The target was an OmpA family protein from Vibrio, possibly a single domain of it: MKKYLLSMMFIAMPAIGALEKSGTTQVDSVLSYSVFGSGDLTFNIKDRLGKCEGGFWFNKNDPGYEANISTLLSAFHANAKVNVQGHSEQRWAGSHSNYCHLYLIRLVK

The starting binder was an antibody Fv: VH: QVQLQQSGDDLVKPGASVKLSCKASGYTFTSAYMDWIKQRPGQGLEWIGRIDPKNRDTYYNEIFKGKATLTVDISSSTAYIQLSSLSSEDSAVYFCARYSKSEELEWYWGQGTSVTVSS VL: DIQMTQSPASLSASVGETVTITCRTSGDVYKVLAWYQQKQGKSPQLLVYNANKLADGVPSRFSGSGSVTQYTLKISSLQPEDFGNYYCQHLYFVPFTFGGGTKVEIK

Co-folded model of the target and the binder:
């Protein structure tokens, strides 16, 4: 009886528990490694997420690597408003702070 | 139970290379990073680098680039460090240390391997 | 690279005393800092992570504090098993550098 109720409560948990989403914010800093990992790149947002308190990361193993670099640098240079999403359970090997693996970065006006 | 069994101590000549091993058991080898740390006699700890066994990405401390090469053999759950162009400054204990990729911090250290470079 | 300055390099204390070890960083490590104990001939053992969180199985007489560039390990009421070497390490960005160490000796 109790385990069935606990199972139902776990099923009811938010579907976005693995995917963390920012509100509208701005890129605060960008760090690009030449040789660590697979061209690892990190960035921070001004309004940091609790589960992504370090920021976001991605690298050359991601199919969107080049496109995300262009989008990120455009946002940073223009001081543009962004929305950012990342996976909190896919942590970055280059820090023990919680960096979420970048899912998307969206420029907004 | 997590266990890291490091290879036996080694006596090597200047200019040679040595390859040390760290055999992991008690967990899924690709679920954790493997770090290497150097400790010279009577001195502190130096972080050498990190390898992710899943994709073989490496992260080296700049002072060990060209000195250390980190590799893994996933089929045997074994991490390796190769040290090249050995000199007396390379005489040290070398630890492997496992760090879980989960949110919970779990370090586990091997027993260390002593490398002595005869001069 | 973030440089780690650990002090003191050594200290002598009696059982029951309280000691404090400090780790100063050359840049902000955002509390992503660990403290380790290493007994002679052994591997390092984690005491504190994220500056102030006690690792599982570590006695409550150990505590960590600090932020930005200054971090402290406090050992209250030293026990005989607490003598040895202590190290800080930041884990904020690679490379994950260590402090120079503090040797805690019995007086």
């Amino acid at each position: 009886m109790k385990k069935y109720l606990l199972s139902m409560m776990f099923i009811a948990m938010p579907a976005i528990g693995a995917l963390e989403k920012s509100g509208t914010t701005q890129v605060d800093s960008v760090l690009s490694y030449s040789v660590f990992g697979s061209g690892d790149l990190t960035f921070n947002i001004k309004d940091r997420l609790g589960k992504c308190e370090g920021g976001f990361w991605f690298n050359k193993n991601d199919p969107g690597y080049e496109a995300n670099i262009s989008t990120l640098l455009s946002a940073f240079h223009a001081n543009a408003k962004v929305n950012v999403q990342g996976h909190s359970e896919q942590r970055w090997a280059g820090s023990h702070s919680n960096y979420c693996h970048l899912y998307l970065i969206r420029l907004v006006k | 139970q997590v266990q890291l069994q490091q290879s036996g101590d080694d006596l090597v000549k200047p200019g040679a290379s040595v390859k040390l091993s760290c055999k992991a058991s008690g967990y899924t080898f690709t679920s954790a990073y493997m770090d290497w740390i150097k400790q010279r006699p009577g001195q502190g700890l130096e972080w050498i680098g990190r390898i992710d066994p899943k994709n073989r990405d490496t992260y080296y401390n700049e002072i060990f680039k060209g000195k250390a090469t980190l590799t893994v053999d996933i089929s045997s759950s074994t991490a390796y460090i190769q040290l090249s162009s050995l000199s007396s400054e390379d005489s040290a204990v070398y630890f492997c240390a496992r760090y879980s990729k989960s949110e919970e911090l779990e370090w586990y250290w091997g027993q260390g391997t002593s490398v002595t470079v005869s001069s | 690279d973030i440089q780690m300055t650990q002090s003191p390099a050594s200290l002598s204390a009696s059982v029951g005393e309280t000691v404090t070890i400090t780790c100063r960083t050359s840049g902000d490590v955002y509390k992503v800092l660990a403290w380790y104990q290493q007994k002679q001939g052994k591997s390092p053992q984690l005491l504190v992570y994220n500056a102030n969180k006690l690792a599982d199985g570590v006695p409550s007489r150990f505590s960590g504090s600090g932020s930005v560039t200054q971090y402290t390990l406090k050992i209250s009421s030293l026990q005989p098993e607490d003598f040895g070497n202590y190290y800080c390490q930041h884990l904020y960005f690679v490379p994950f550098t260590f402090g120079g160490g503090t040797k805690v000796e019995i007086k």

The site was mostly loop, centred on target residues 33–40 and 91–99. In the starting model, the second heavy-chain CDR lay against F36, G37 and D40, the third light-chain CDR ran along G94 and S95, and both chains met at H96. Binder residues are marked HC (heavy chain) or LC (light chain) and numbered sequentially along each chain; unmarked residues belong to the target. Nothing here was made or assayed, so all structures and outcomes are predictions.

The first design combined HC Y59F with HC Y99F and appeared, in the prediction, to leave binding unchanged. Removing the hydroxyls cost HC 59 its hydrogen bond to D40 and HC 99 its bond to H96. The rings still packed, the former on F36, G37 and A93 and the latter on H96, and new light-chain contacts may have offset the losses. The starting sequence remained the parent, the best design so far and the base for the next changes.

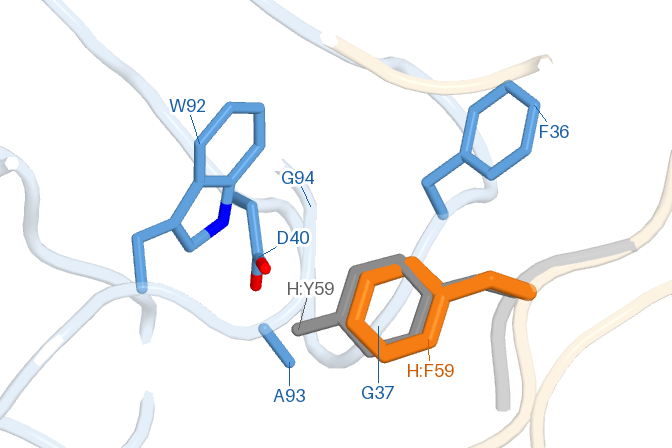
HC Y59F near F36, G37, D40 and A93, with the old side chain gray, the new one orange and target residues blue. Only one of the repeated predictions is pictured each time, with dashes for its possible hydrogen bonds; the text goes by what most predictions agree on, which may be fewer bonds.

With HC Y59V and LC L91Q in the sequence, predicted affinity was lower. In the parent, HC Y59 spanned both target loops and LC L91 lay against H96. A short valine and a polar glutamine might serve those roles poorly, but the complex could not be modelled reliably, and neither change could be singled out.

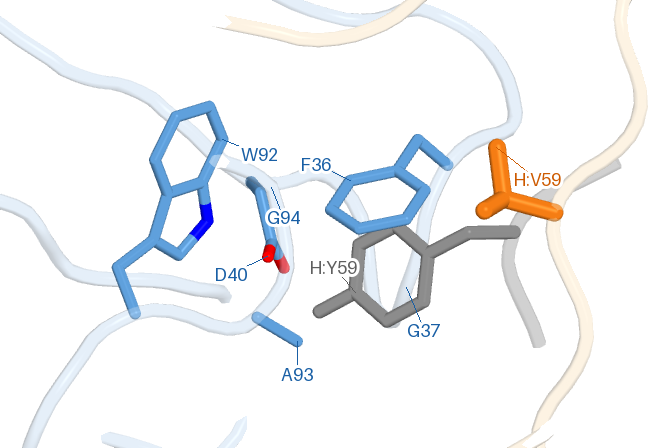
HC Y59V with target F36, G37, D40 and A93.

HC Y59M together with LC L91I gave what was likely a far poorer binder than the parent. Both side chains stayed hydrophobic, though methionine lacks tyrosine's flat ring and hydroxyl, and isoleucine branches closer to the backbone than leucine. Again no dependable pose emerged to explain the result.

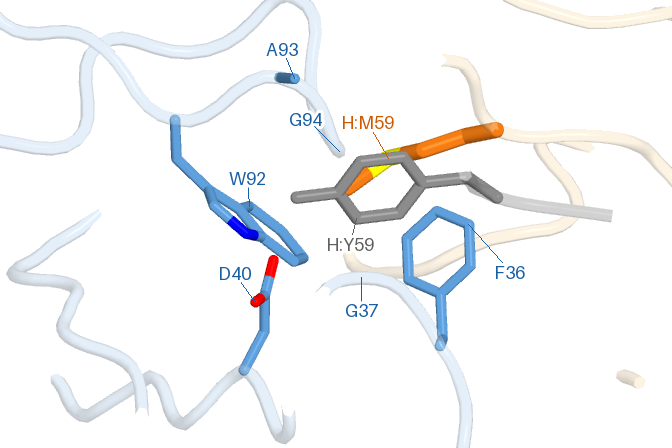
HC Y59M beside target F36, G37, D40 and A93.

The LC V32N variant was expected to bind about as tightly as its parent. Valine had packed against H96 and S97; asparagine kept the H96 contact and hydrogen-bonded to S97. Trading packing for a polar bond seemed an even exchange, and the change was not kept.

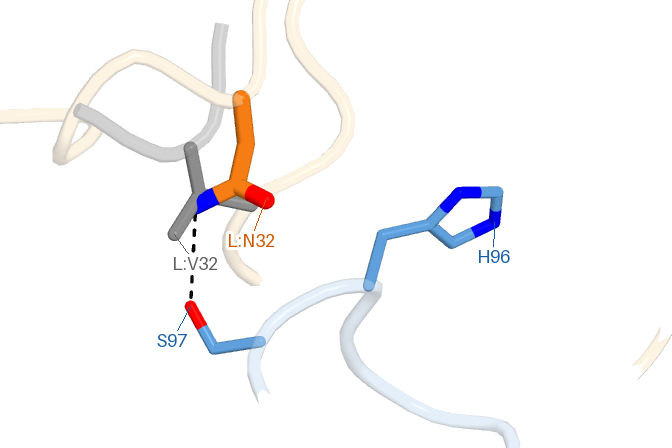
LC V32N next to target H96 and S97.

When LC Y30R was made, predicted binding went up. The tyrosine had no consistent contact with the target, whereas the long, positively charged arginine formed a salt bridge with E53 and packed against R48. The salt bridge plausibly outweighed the repulsion from R48, although several contacts elsewhere also shifted. This design became the parent.

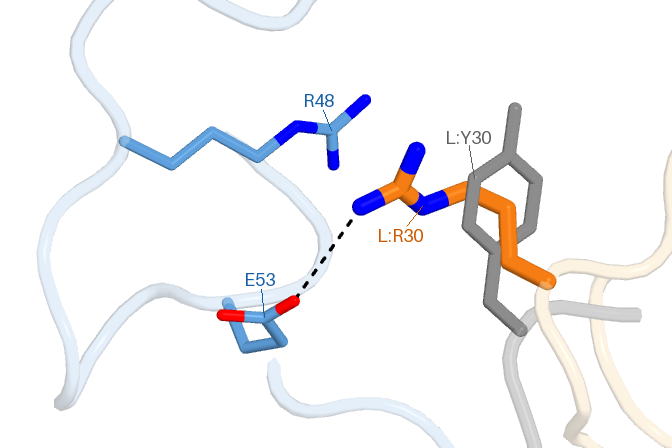
LC Y30R with target R48 and E53.

Reverting with LC R30Y while adding LC F96Y made computed binding deteriorate sharply. The reversion removed the arginine that had reached E53, and the design had no trustworthy pose. Since it differed from the starting sequence only by LC F96Y, the lost pose pointed to that change. The phenylalanine had rested on G94, S95 and H96, where there may be no room for an added hydroxyl.

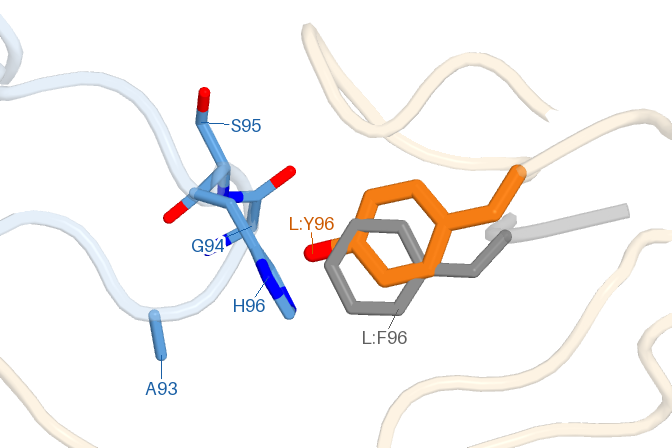
LC F96Y against target A93, G94, S95 and H96.

HC S100T appeared to have no effect on modelled binding. Neither serine nor threonine held a steady contact with the target, so the extra methyl group had little to act on. The parent was retained.

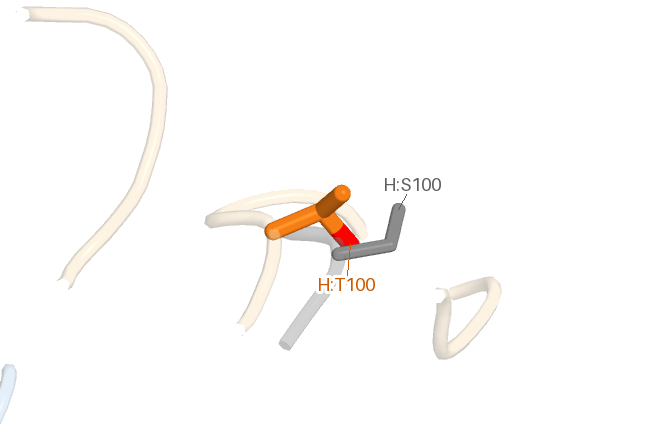
HC S100T, with no target residue near enough to draw.

Once HC Y59M and LC F96H were introduced, affinity was predicted to be lower. Methionine still touched F36 and A93 but exchanged G37 for G94. Histidine replaced the phenylalanine's packing along G94 to H96 with a hydrogen bond to the G94 backbone, and LC V94 lost its own backbone bond to G94. The polar ring may have disturbed that pairing, though the two changes could not be separated.

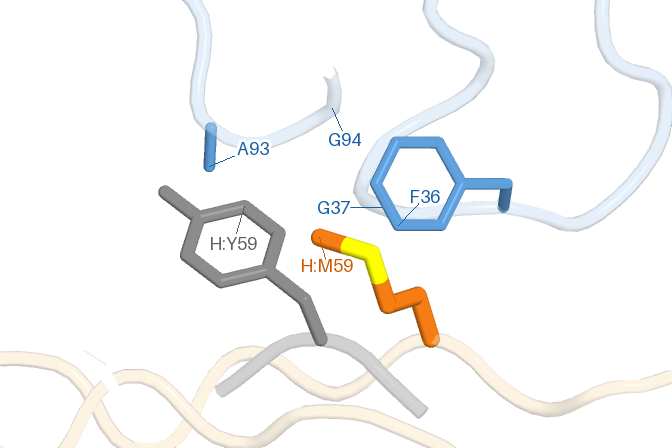
HC Y59M among target F36, G37, A93 and G94.

The design with HC W107V and LC F93I was likely a far better binder than its parent. Tryptophan had packed on H96, and the smaller valine made no lasting target contact, while HC Y33 and HC R50 gained packing on H96. At LC 93, phenylalanine had touched L31 and W92; isoleucine touched W92 and Y99. Trimming these bulky side chains may have let the target loop settle more snugly, but neither was tried alone, so the gain belonged to the pair. Both joined LC Y30R in the new parent.

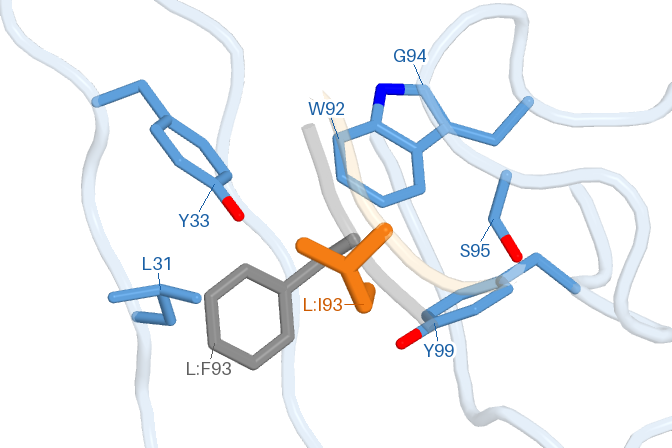
LC F93I with target L31, W92 and Y99.

The variant carrying HC D57E and HC L105F was expected to bind more loosely. Glutamate preserved the aspartate's packing on G37 and its hydrogen bonds to S38, N59 and N61, still near the like charge of D40. Phenylalanine packed on H96, which leucine had only grazed. The contacts did not explain the decline.

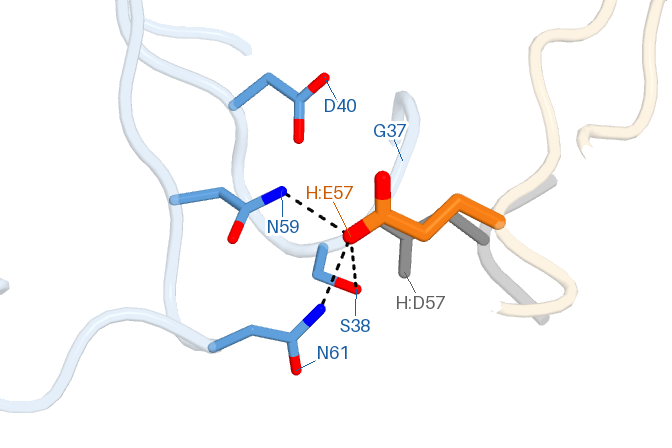
HC D57E near target G37, S38, D40, N59 and N61.

When HC S100T was made in this newer parent, predicted binding stayed put. Serine and threonine both merely brushed H96, leaving the position at the margin of the interface.

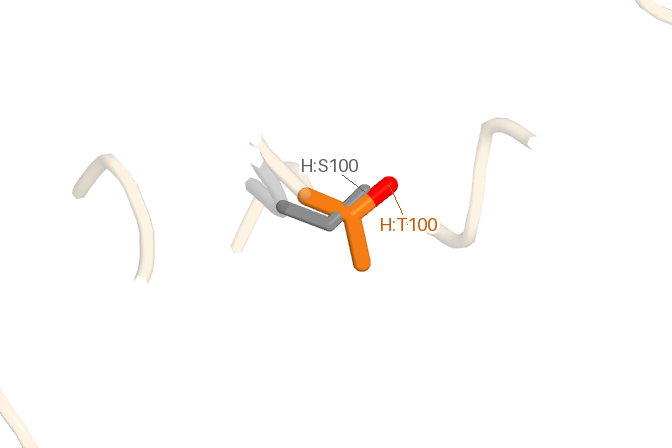
HC S100T, without any target residue in drawing range.

With HC Y59R alone, computed binding deteriorated greatly. Tyrosine had packed on F36, G37, D40, A93 and G94 and hydrogen-bonded to D40. Arginine made a salt bridge with D40 but gave up that packing, and the bonds from HC D57 to S38 and from the HC T58 backbone to G37 disappeared too. Charge pairing seemed a poor substitute for a ring bridging the two loops.

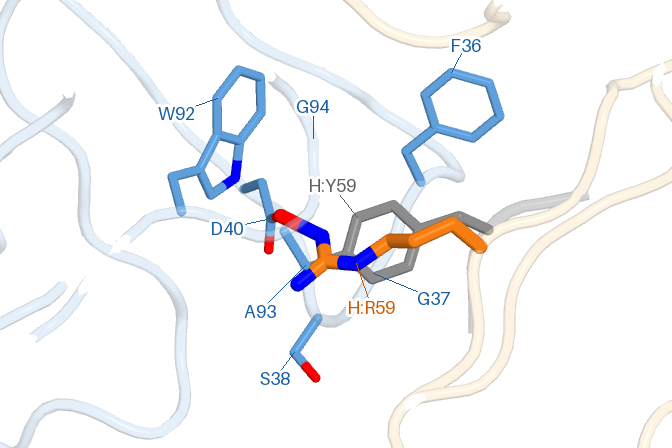
HC Y59R facing target F36, G37, S38, D40 and A93.

HC F59 in place of tyrosine, the single change HC Y59F, appeared to impair predicted binding. The ring kept all its packing partners and lost only the hydrogen bond to D40, suggesting that the hydroxyl mattered in this parent. The same change had been neutral alongside HC Y99F in the first design, so its cost may depend on the surrounding sequence.

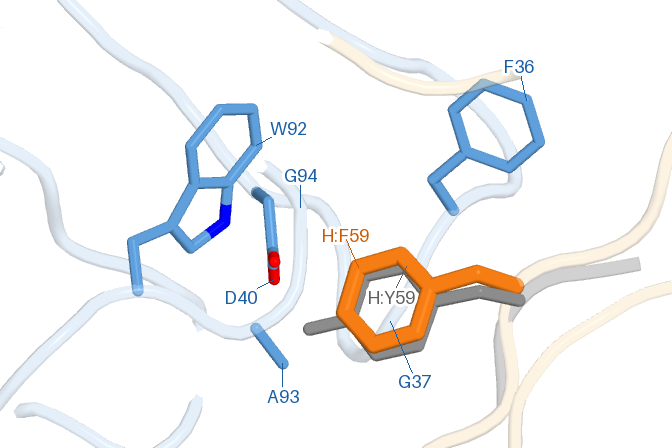
HC Y59F with target F36, G37, D40, A93 and G94.

Once LC Y92T was in the sequence, expected affinity was unchanged. The tyrosine's packing on S97 vanished, but the hydrogen bond to S95 survived because it came from the binder's backbone. The ring seemed dispensable, though removing it earned nothing and the parent stood.

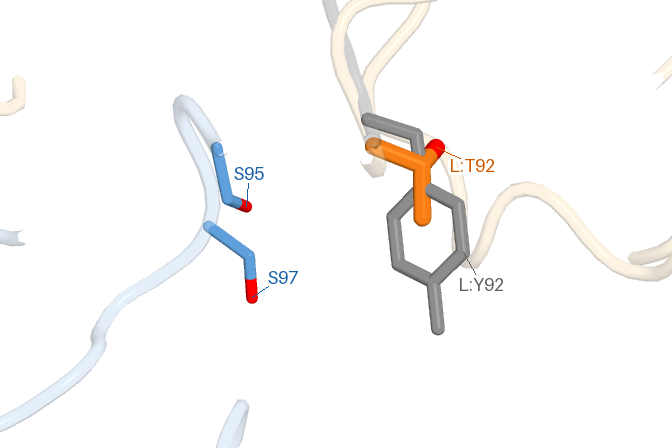
LC Y92T beside target S95 and S97.

Pairing HC Y59R with LC F96S likely produced a much poorer binder than the parent. Arginine again bridged to D40 and retained packing only on F36, while the small serine lost the phenylalanine's contact with G94 and S95. HC D57 also let go of G37 and S38. Because HC Y59R had already caused a large predicted drop by itself, the serine's share was unclear.

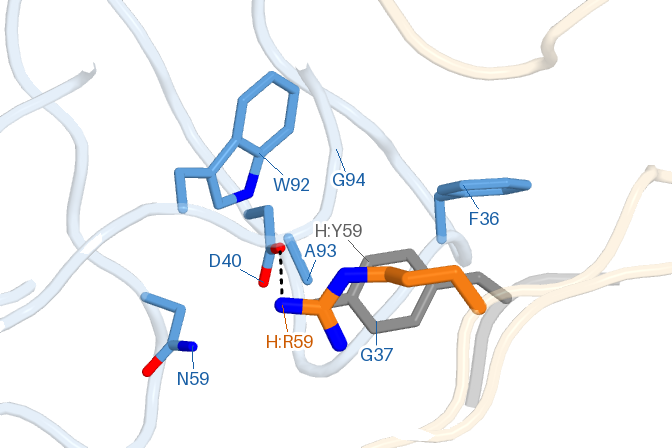
HC Y59R near target F36, G37, D40 and A93.

The variant with HC S102D and LC Y92T was modelled as binding much as before. Aspartate, like serine, only skimmed R91 and formed no salt bridge despite its complementary charge. Threonine again kept the backbone bond to S95 while giving up S97. Neither change was carried forward.

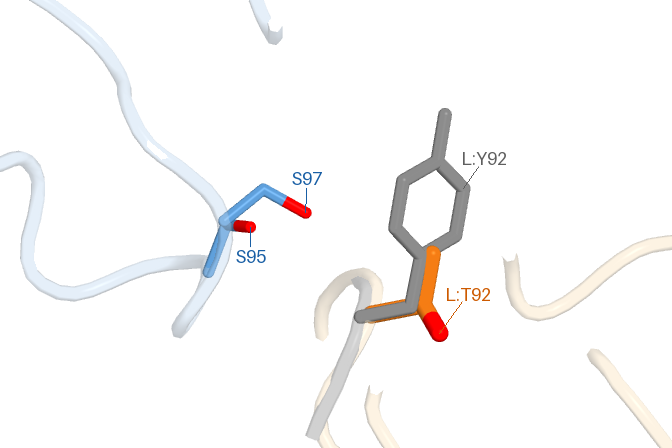
LC Y92T with target S95 and S97.

When HC D57Q and LC L91I were made together, predicted binding went down. Glutamine relieved the like-charge pairing with D40 and kept G37 and S38, but lost the hydrogen bonds to N59 and N61. Isoleucine reproduced leucine's packing and backbone bond with H96. The missing bonds were a plausible cause, although HC Y59 also lost contact with G94 and neither change was isolated.

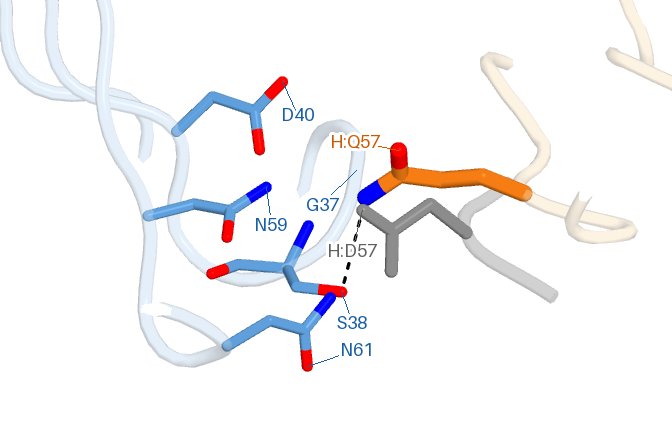
HC D57Q among target G37, S38, D40, N59 and N61.

The best design overall carried LC Y30R, LC F93I and HC W107V. It had a confidently modelled interface and was predicted to bind far better than the start: VH: QVQLQQSGDDLVKPGASVKLSCKASGYTFTSAYMDWIKQRPGQGLEWIGRIDPKNRDTYYNEIFKGKATLTVDISSSTAYIQLSSLSSEDSAVYFCARYSKSEELEVYWGQGTSVTVSS VL: DIQMTQSPASLSASVGETVTITCRTSGDVRKVLAWYQQKQGKSPQLLVYNANKLADGVPSRFSGSGSVTQYTLKISSLQPEDFGNYYCQHLYIVPFTFGGGTKVEIK

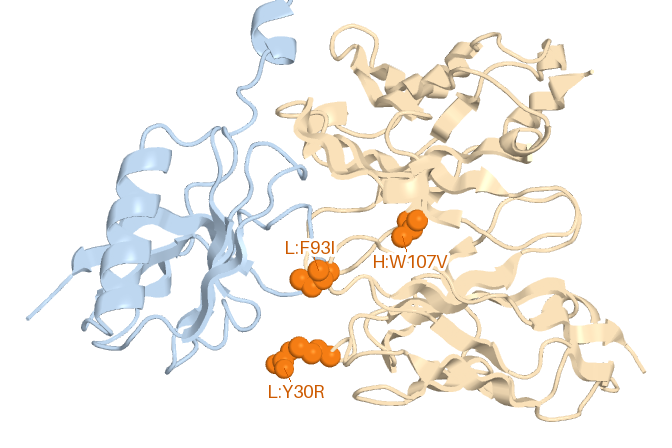
The final complex, with the target pale blue, the binder pale orange and side chains that differ from the start as orange spheres.

For this target, the predictions favored tyrosine at HC 59, with its ring across F36, G37 and A93 and its hydroxyl on D40; arginine there was very costly despite its salt bridge. They also favored keeping aspartate at HC 57 for S38, N59 and N61, phenylalanine at LC 96 against G94 and S95, and leucine at LC 91 beside H96, though replacements at those positions came only in pairs. HC R50 on A93 and H96, and the backbone bonds from HC T58 and LC 91, 92 and 94, completed the modelled core.

The predicted gains came from arginine at LC 30, whose E53 salt bridge did not persist in the final model, and from the smaller hydrophobic pair of valine at HC 107 and isoleucine at LC 93. LC 32, LC 92, HC 100 and HC 102 tolerated the changes tried without benefit. The predictions argued against replacing HC Y59, putting polar groups at LC 96, or giving up close packing for a single polar contact in the core.